# Side-chain substitutions in a nanobody against an ArsR family regulator

The target was an ArsR family transcriptional regulator from an Omnitrophica bacterium. Its site combined leucine-rich helical surfaces, adjoining loops and a cluster of acidic and basic side chains.

Target sequence: MVDTLSLTKSKIRRALLRLFFANPSQKYYLRELERKLGYSAGNIRRELLRLKEDELFTTQKTANLLYYSLNSSHPLFEELKSIVSKTTQDDRSLKKALSSVLLKKHG

Starting nanobody sequence: QVQLQESGGGLVQAGGSLRLSCKASGIIIEFFSTTWYRQAPGKERELVALIRAFGRTKTVDSVKGRFTISRDNVQNTVYLEMNNLKPEDTAVYYCNARAFLLSVQYWGQGTQVTVSS

All structures and binding effects described here were computed, and none was measured in a laboratory. Numbering is sequential along each chain and follows no antibody scheme. Each mutant was built from and compared with the baseline, the best design up to that point.

## Mutant 1

The predicted interaction of the Phe54→Trp mutant kept the strength of the baseline. Both aromatic side chains at this CDR2 position lay against target Glu55 and Pro75, so the larger ring apparently added little. The starting design remained the baseline.

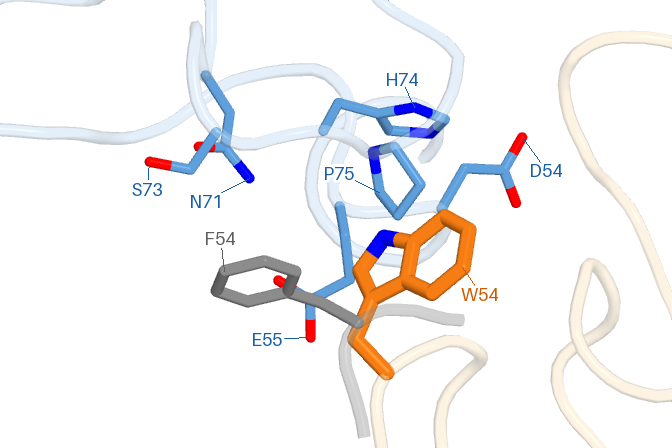
Phe54→Trp near target Glu55, His74 and Pro75, with the old side chain gray, the new one orange and target residues blue. Dashes in these pictures mark polar contacts in a single prediction; the text follows the consensus of the predictions, so the two can differ.

## Mutant 2

With Ile28→Leu + Phe100→Leu + Leu102→Val + Val104→Leu, predicted binding went down sharply. In the baseline, CDR1 Ile28 lay along target residues 102–104, while CDR3 Phe100 met target Arg50 and Glu53. Binder Leu102 covered target Leu98, Ser99 and Leu102, which a shorter valine might struggle to reach. The mutant could not be placed reliably, leaving the cause unresolved.

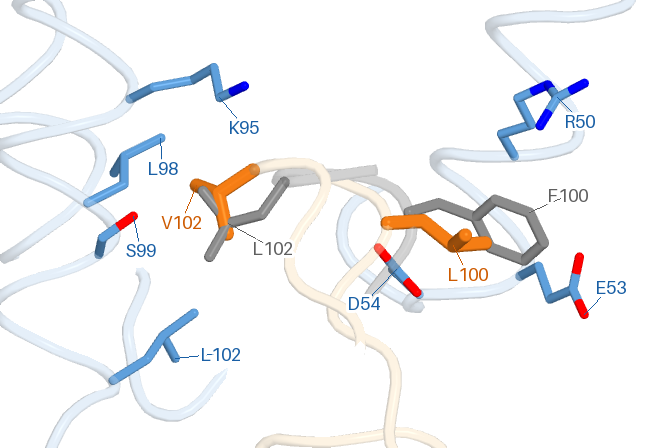
Phe100→Leu + Leu102→Val with target Arg50, Glu53, Leu98 and Leu102.

## Mutant 3

Ile28→Thr + Phe31→Trp + Phe32→Met + Leu101→Ser undermined the modelled interaction. CDR3 Leu101 had nestled among target Leu17, Leu51, Leu56 and Leu98, a hydrophobic pocket that a small, polar serine would probably fill poorly. The pose was uncertain, and the three CDR1 substitutions may also have contributed.

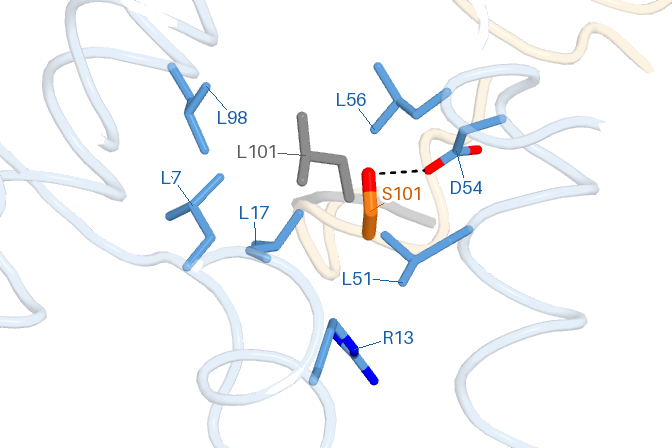
Leu101→Ser with target Leu17, Leu51, Leu56 and Leu98.

## Mutant 4

After Phe31→Tyr + Arg52→Gly + Arg56→Asn + Ser103→Gly, computed binding moved downward. The substitutions removed the CDR2 arginines that had formed salt bridges with target Glu53 and Glu55, and the CDR3 hydroxyl that had bonded to target Arg13. No dependable pose emerged, and no single loss could be blamed.

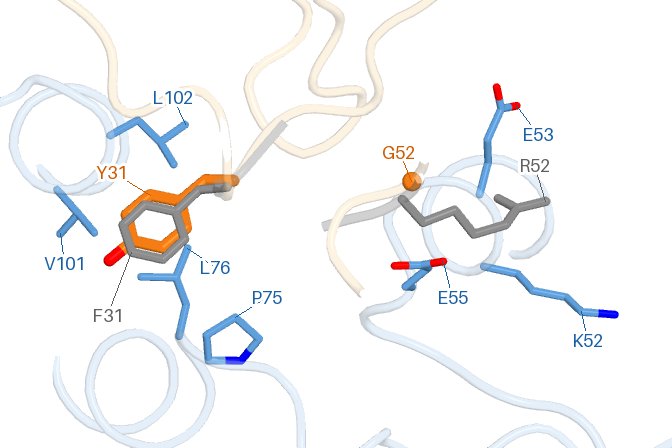
Phe31→Tyr + Arg52→Gly with target Glu53, Glu55, Leu76 and Leu102.

## Mutant 5

The predicted interaction of the Phe32→Lys + Arg56→Gly + Phe100→Tyr mutant lost much of the baseline's strength. Lysine put a charge where CDR1 Phe32 had touched the nonpolar target Leu102, and glycine removed the salt bridge to target Glu55. These were possible costs, but the mutant's contacts, including those of Tyr100, could not be established.

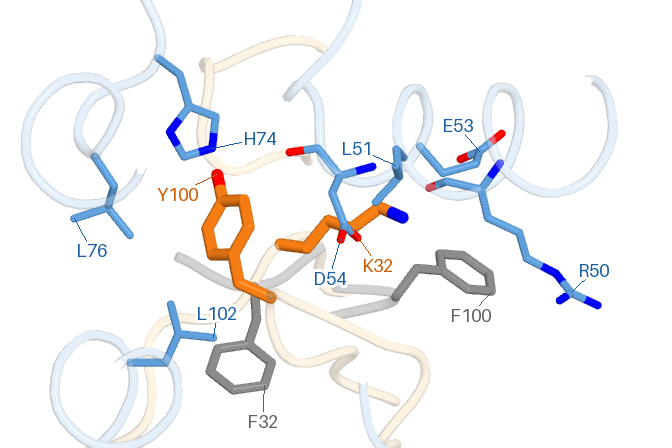
Phe100→Tyr + Phe32→Lys, overlaid on the baseline pose, with target Arg50, Glu53 and Leu102.

## Mutant 6

When Arg52→Trp + Arg56→Val + Arg98→Thr + Leu102→Asp was introduced, predicted binding fell steeply. Both CDR2 salt bridges were forfeited, whereas binder Arg98 had made no stable contact. Placing aspartate against target Leu98 and Leu102 would likely carry a desolvation penalty, although no reliable pose supported this inference.

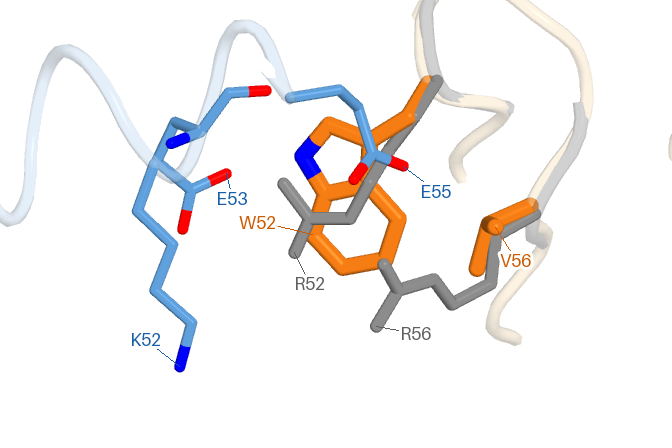
Arg52→Trp + Arg56→Val, overlaid on the baseline pose, with target Lys52, Glu53 and Glu55.

## Mutant 7

Owing to Phe31→Ile + Leu101→Ala + Val104→Leu, the modelled interaction was severely undermined. Alanine left only a methyl group for the target's leucine pocket, and isoleucine replaced the CDR1 ring that had rested on target Leu76 and Leu102. Reduced hydrophobic burial was a plausible cause, though the binding geometry was unresolved.

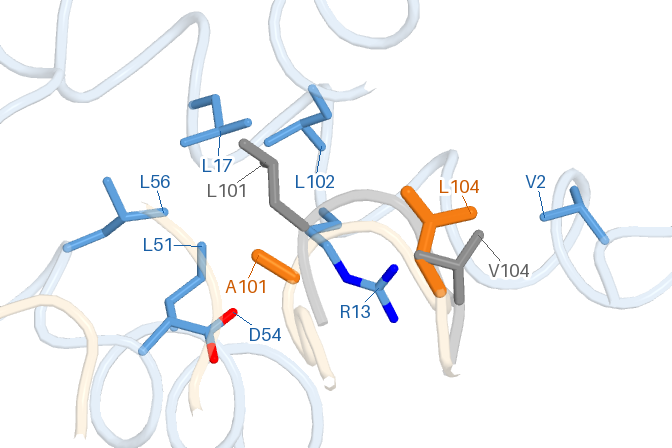
Leu101→Ala + Val104→Leu with target Leu17, Leu51, Leu56 and Leu102.

## Mutant 8

After Ser103→Tyr, computed binding moved neither up nor down. The CDR3 serine had hydrogen-bonded to target Arg13. Tyrosine instead lay against target Lys9 and Arg13 and bonded to Glu47 and the Lys9 backbone. Binder Phe100 lost its backbone bond to Arg13, perhaps offsetting these gains, and the substitution was not kept.

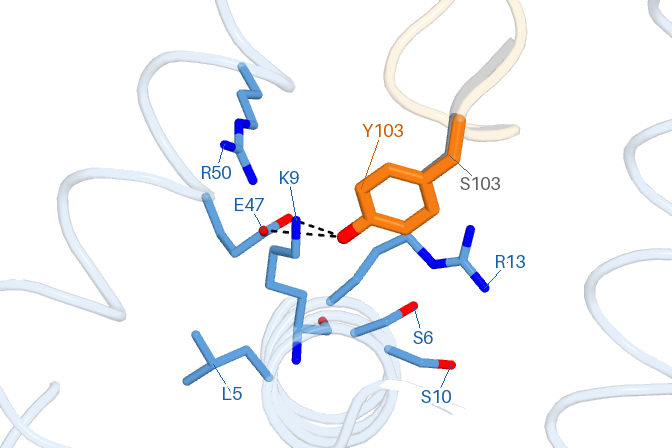
Ser103→Tyr with target Lys9, Arg13 and Glu47.

## Mutant 9

The Phe32→Thr + Ala99→Thr + Leu101→Val + Ser103→Asn mutant lost considerable predicted strength against the baseline. Valine preserved hydrophobicity at binder position 101 but may have been too short for the pocket. The threonines also added polarity near target Leu102. Without a trustworthy pose, both explanations remained tentative.

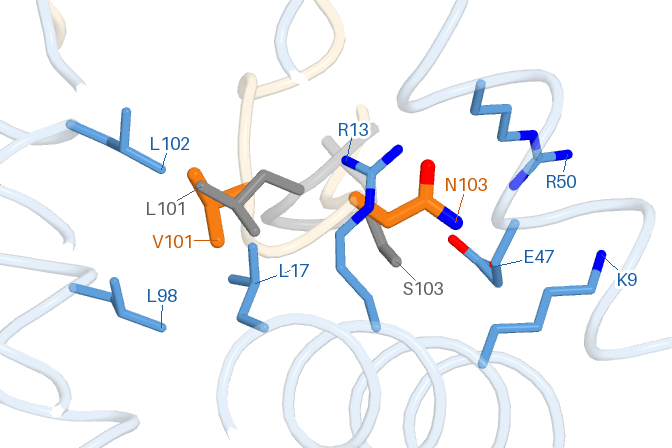
Leu101→Val + Ser103→Asn with target Arg13, Leu17 and Leu98.

## Mutant 10

With Ile27→Ala + Arg52→Leu + Phe100→Ile, predicted binding went down. CDR1 Ile27 had touched target Leu103, and binder Arg52 and Phe100 had both engaged target Glu53. The aliphatic replacements offered that charged region no polar partner, but their placement was uncertain. The starting design was still the baseline.

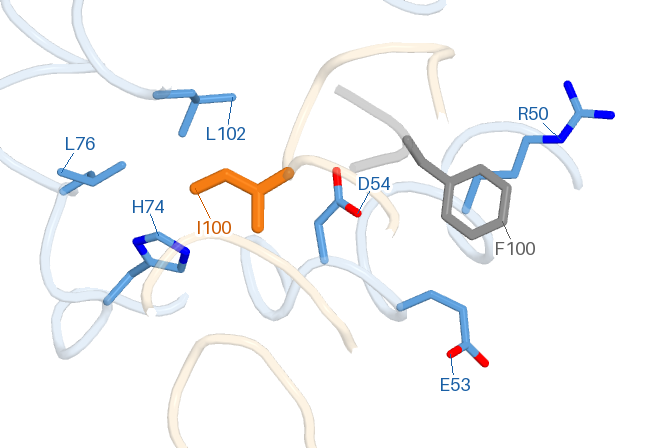
Phe100→Ile, overlaid on the baseline pose, with target Arg50, Glu53 and Asp54.

## Mutant 11

Glu30→Ile + Phe54→Val + Phe100→Asn reinforced the modelled interaction. CDR3 Asn100 retained phenylalanine's backbone bonds to target Arg13 and Asp54 and added hydrogen bonds to Glu53 and the Arg50 backbone, suggesting that an amide suited this polar patch. Binder Val54 met target Glu55 and His74, Ile30 grazed target Pro75, and binder Arg52 lost its salt bridge. Individual contributions were not isolated, and all three substitutions entered the baseline.

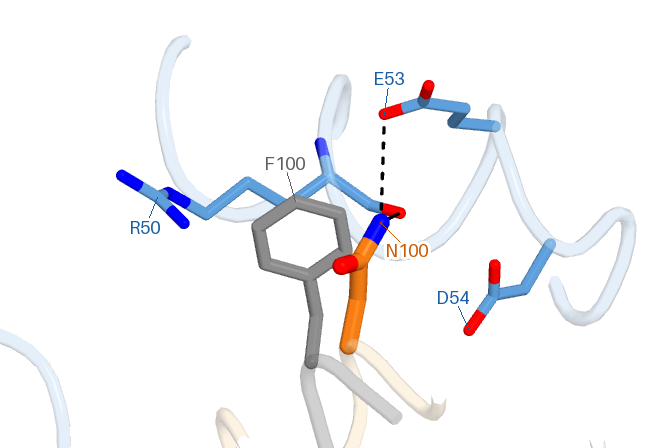
Phe100→Asn with target Arg50, Glu53 and Asp54.

## Mutant 12

After Phe32→Val + Arg52→Asn + Arg56→Tyr + Asn100→Asp, computed binding moved far below the new baseline. Aspartate lacked asparagine's side-chain hydrogen-bond donor and introduced negative charge just as two arginines were removed. Repulsion from target Glu53, Asp54 and Glu55 was plausible, although the complex could not be modelled with confidence.

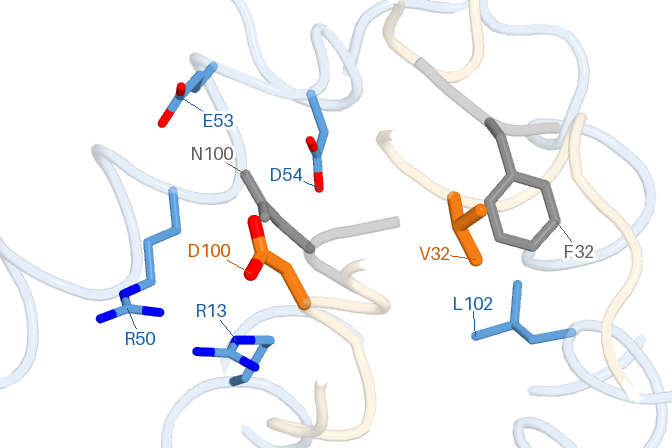
Asn100→Asp + Phe32→Val with target Arg50, Glu53, Asp54 and Leu102.

## Mutant 13

The Ser33→Arg mutant kept the predicted strength of the baseline. This CDR1 position exchanged a hydrogen bond to target Asp54 for a salt bridge with target Glu53, apparently an even trade. Serine was retained.

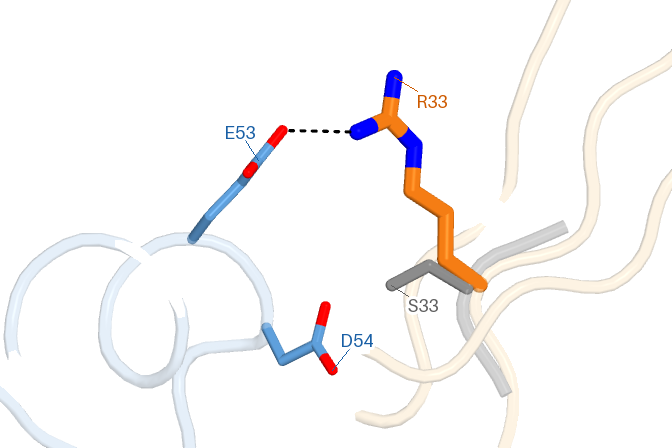
Ser33→Arg with target Glu53 and Asp54.

## Mutant 14

With Ile28→Leu + Phe31→Tyr + Asn100→Tyr, predicted binding decreased. Tyr100 preserved the backbone bonds to target Arg13 and Asp54 but lacked asparagine's bonds to Arg50 and Glu53. In CDR1, Leu28 shifted to target Lys105, and both it and Tyr31 lost contact with target Leu102. Changes in either loop could have accounted for the decline.

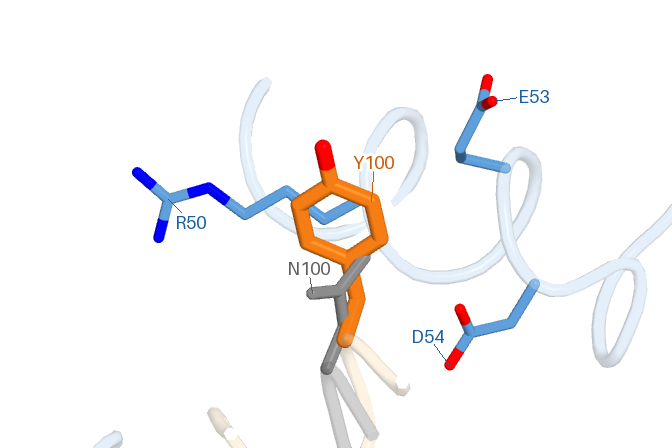
Asn100→Tyr with target Arg50, Glu53 and Asp54.

## Mutant 15

Owing to Ser103→Asp, the modelled interaction was reinforced. A hydrogen bond to target Arg13 gave way to salt bridges with target Arg13 and Arg50. The gain belonged to this substitution alone and probably reflected charge complementarity with the basic patch. Asp103 was carried forward.

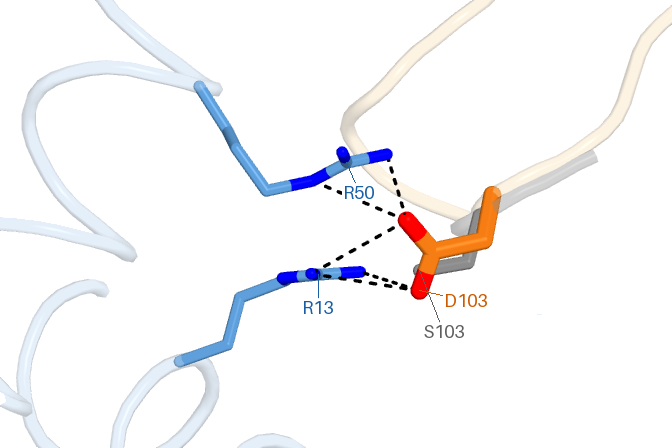
Ser103→Asp with target Arg13 and Arg50.

## Mutant 16

After Phe31→Tyr, computed binding stayed level with the baseline. The ring remained on target Pro75, Leu76 and Leu102 and also reached Val101. The hydroxyl thus appeared to be tolerated without clear benefit, and the baseline was unchanged.

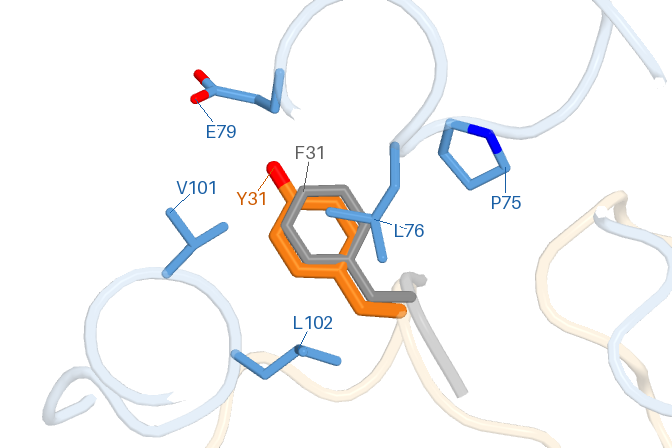
Phe31→Tyr with target Pro75, Leu76, Val101 and Leu102.

## Mutant 17

The predicted interaction of the Phe31→Tyr + Arg52→Gly + Ala53→Pro + Val104→Leu mutant gained strength over the baseline. CDR2 Pro53 extended alanine's contacts with target His74 and Pro75 to Asp54 and Glu55. Gly52 only brushed the target and binder Arg56 lost its salt bridge, but the Val54 backbone now bonded to target Glu55, and binder Ser33 to the target Glu53 backbone.

Tyr31 had been neutral alone and Leu104 made only glancing contact, so closer seating of CDR2 was a likely but unproven explanation. All four substitutions were kept.

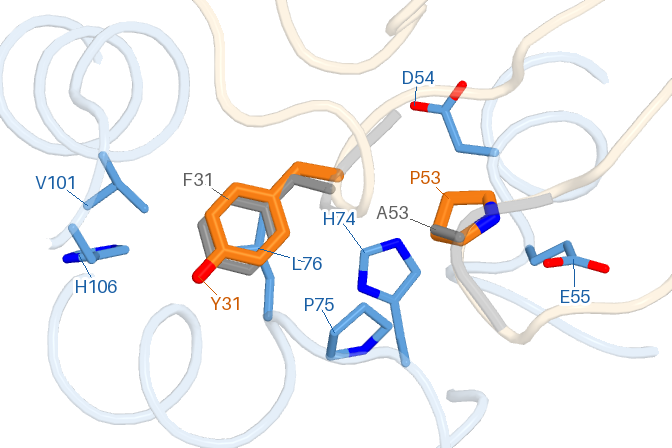
Phe31→Tyr + Ala53→Pro with target Asp54, Glu55, His74, Pro75 and Leu76.

## Mutant 18

With Tyr31→Trp, predicted binding stayed put. Tryptophan kept the contacts with target Pro75, Leu76 and Leu102 and added Val101 and Lys104. A single ring apparently sufficed, and tyrosine was retained.

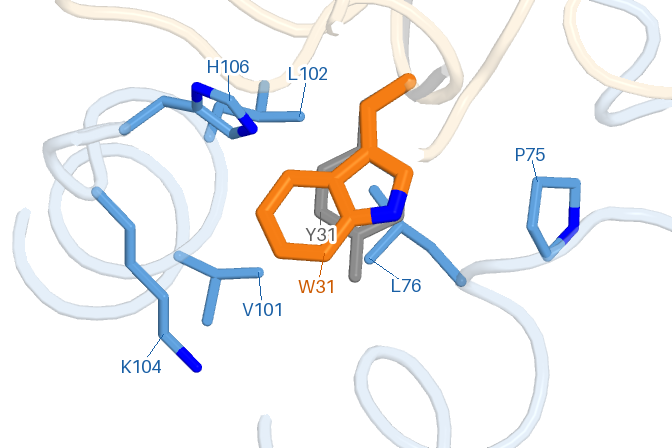
Tyr31→Trp with target Pro75, Leu76, Val101, Leu102 and Lys104.

## Mutant 19

Ile27→Met + Tyr31→Asn + Pro53→Thr + Asn100→Lys greatly undermined the modelled interaction. Met27 remained peripheral, Asn31 lost target Pro75, and binder Val54 lost target Ser73 and His74. Thr53 formed new hydrogen bonds and Lys100 made a salt bridge with target Glu53, but these seemingly failed to compensate for poorer packing. The mutant was not adopted.

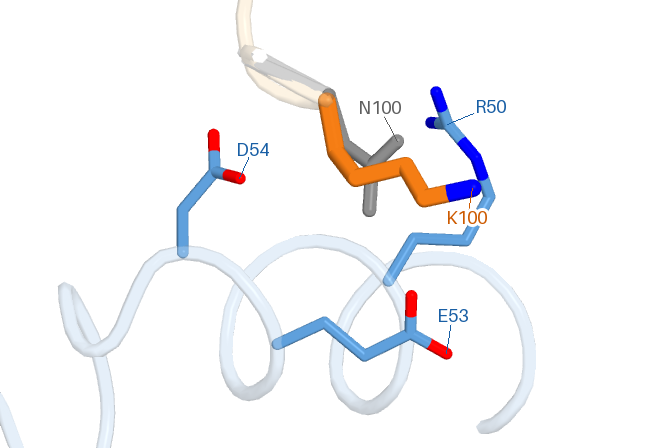
Asn100→Lys with target Arg50, Glu53 and Asp54.

## Final design and interface preferences

Mutant 17 was the best design overall, with a confidently modelled interface and far better predicted binding than the start. It carried Glu30→Ile + Phe31→Tyr + Arg52→Gly + Ala53→Pro + Phe54→Val + Phe100→Asn + Ser103→Asp + Val104→Leu.

Final nanobody sequence: QVQLQESGGGLVQAGGSLRLSCKASGIIIIYFSTTWYRQAPGKERELVALIGPVGRTKTVDSVKGRFTISRDNVQNTVYLEMNNLKPEDTAVYYCNARANLLDLQYWGQGTQVTVSS

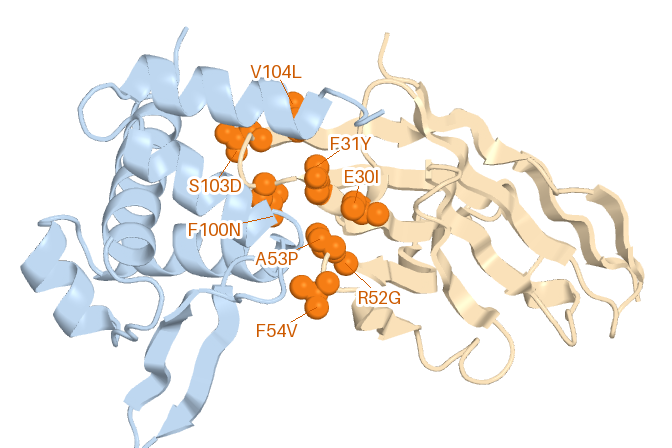
The final complex, with the target pale blue, the binder pale orange and side chains differing from the start shown as orange spheres.

In CDR3, the predictions favored hydrophobic anchors flanked by matched polar groups. Binder Leu101 sat among target Leu17, Leu51, Leu80 and Leu98, and binder Leu102 covered the helix bearing target Leu98 and Leu102. Beside them, the preferred residues were a neutral amide at 100, facing target Arg50 and Glu53, and an acid at 103, facing target Arg13. Only the latter was shown to help on its own.

In the other loops, the predictions favored an aromatic ring at binder position 31, with phenylalanine, tyrosine and tryptophan about equal, and a compact Gly52–Pro53–Val54 segment against target Glu55, His74 and Pro75. Binder Ile28 and Ile30 supplied nonpolar contacts nearby, and the original CDR2 salt bridges were dispensable in this setting.

The predictions disfavored combinations that shortened either CDR3 leucine or made it polar, replaced Phe32, removed the ring at 31 or placed a charge at 100, although none of these changes was tested alone. Enlarging a side chain merely to touch more of the target brought no predicted gain.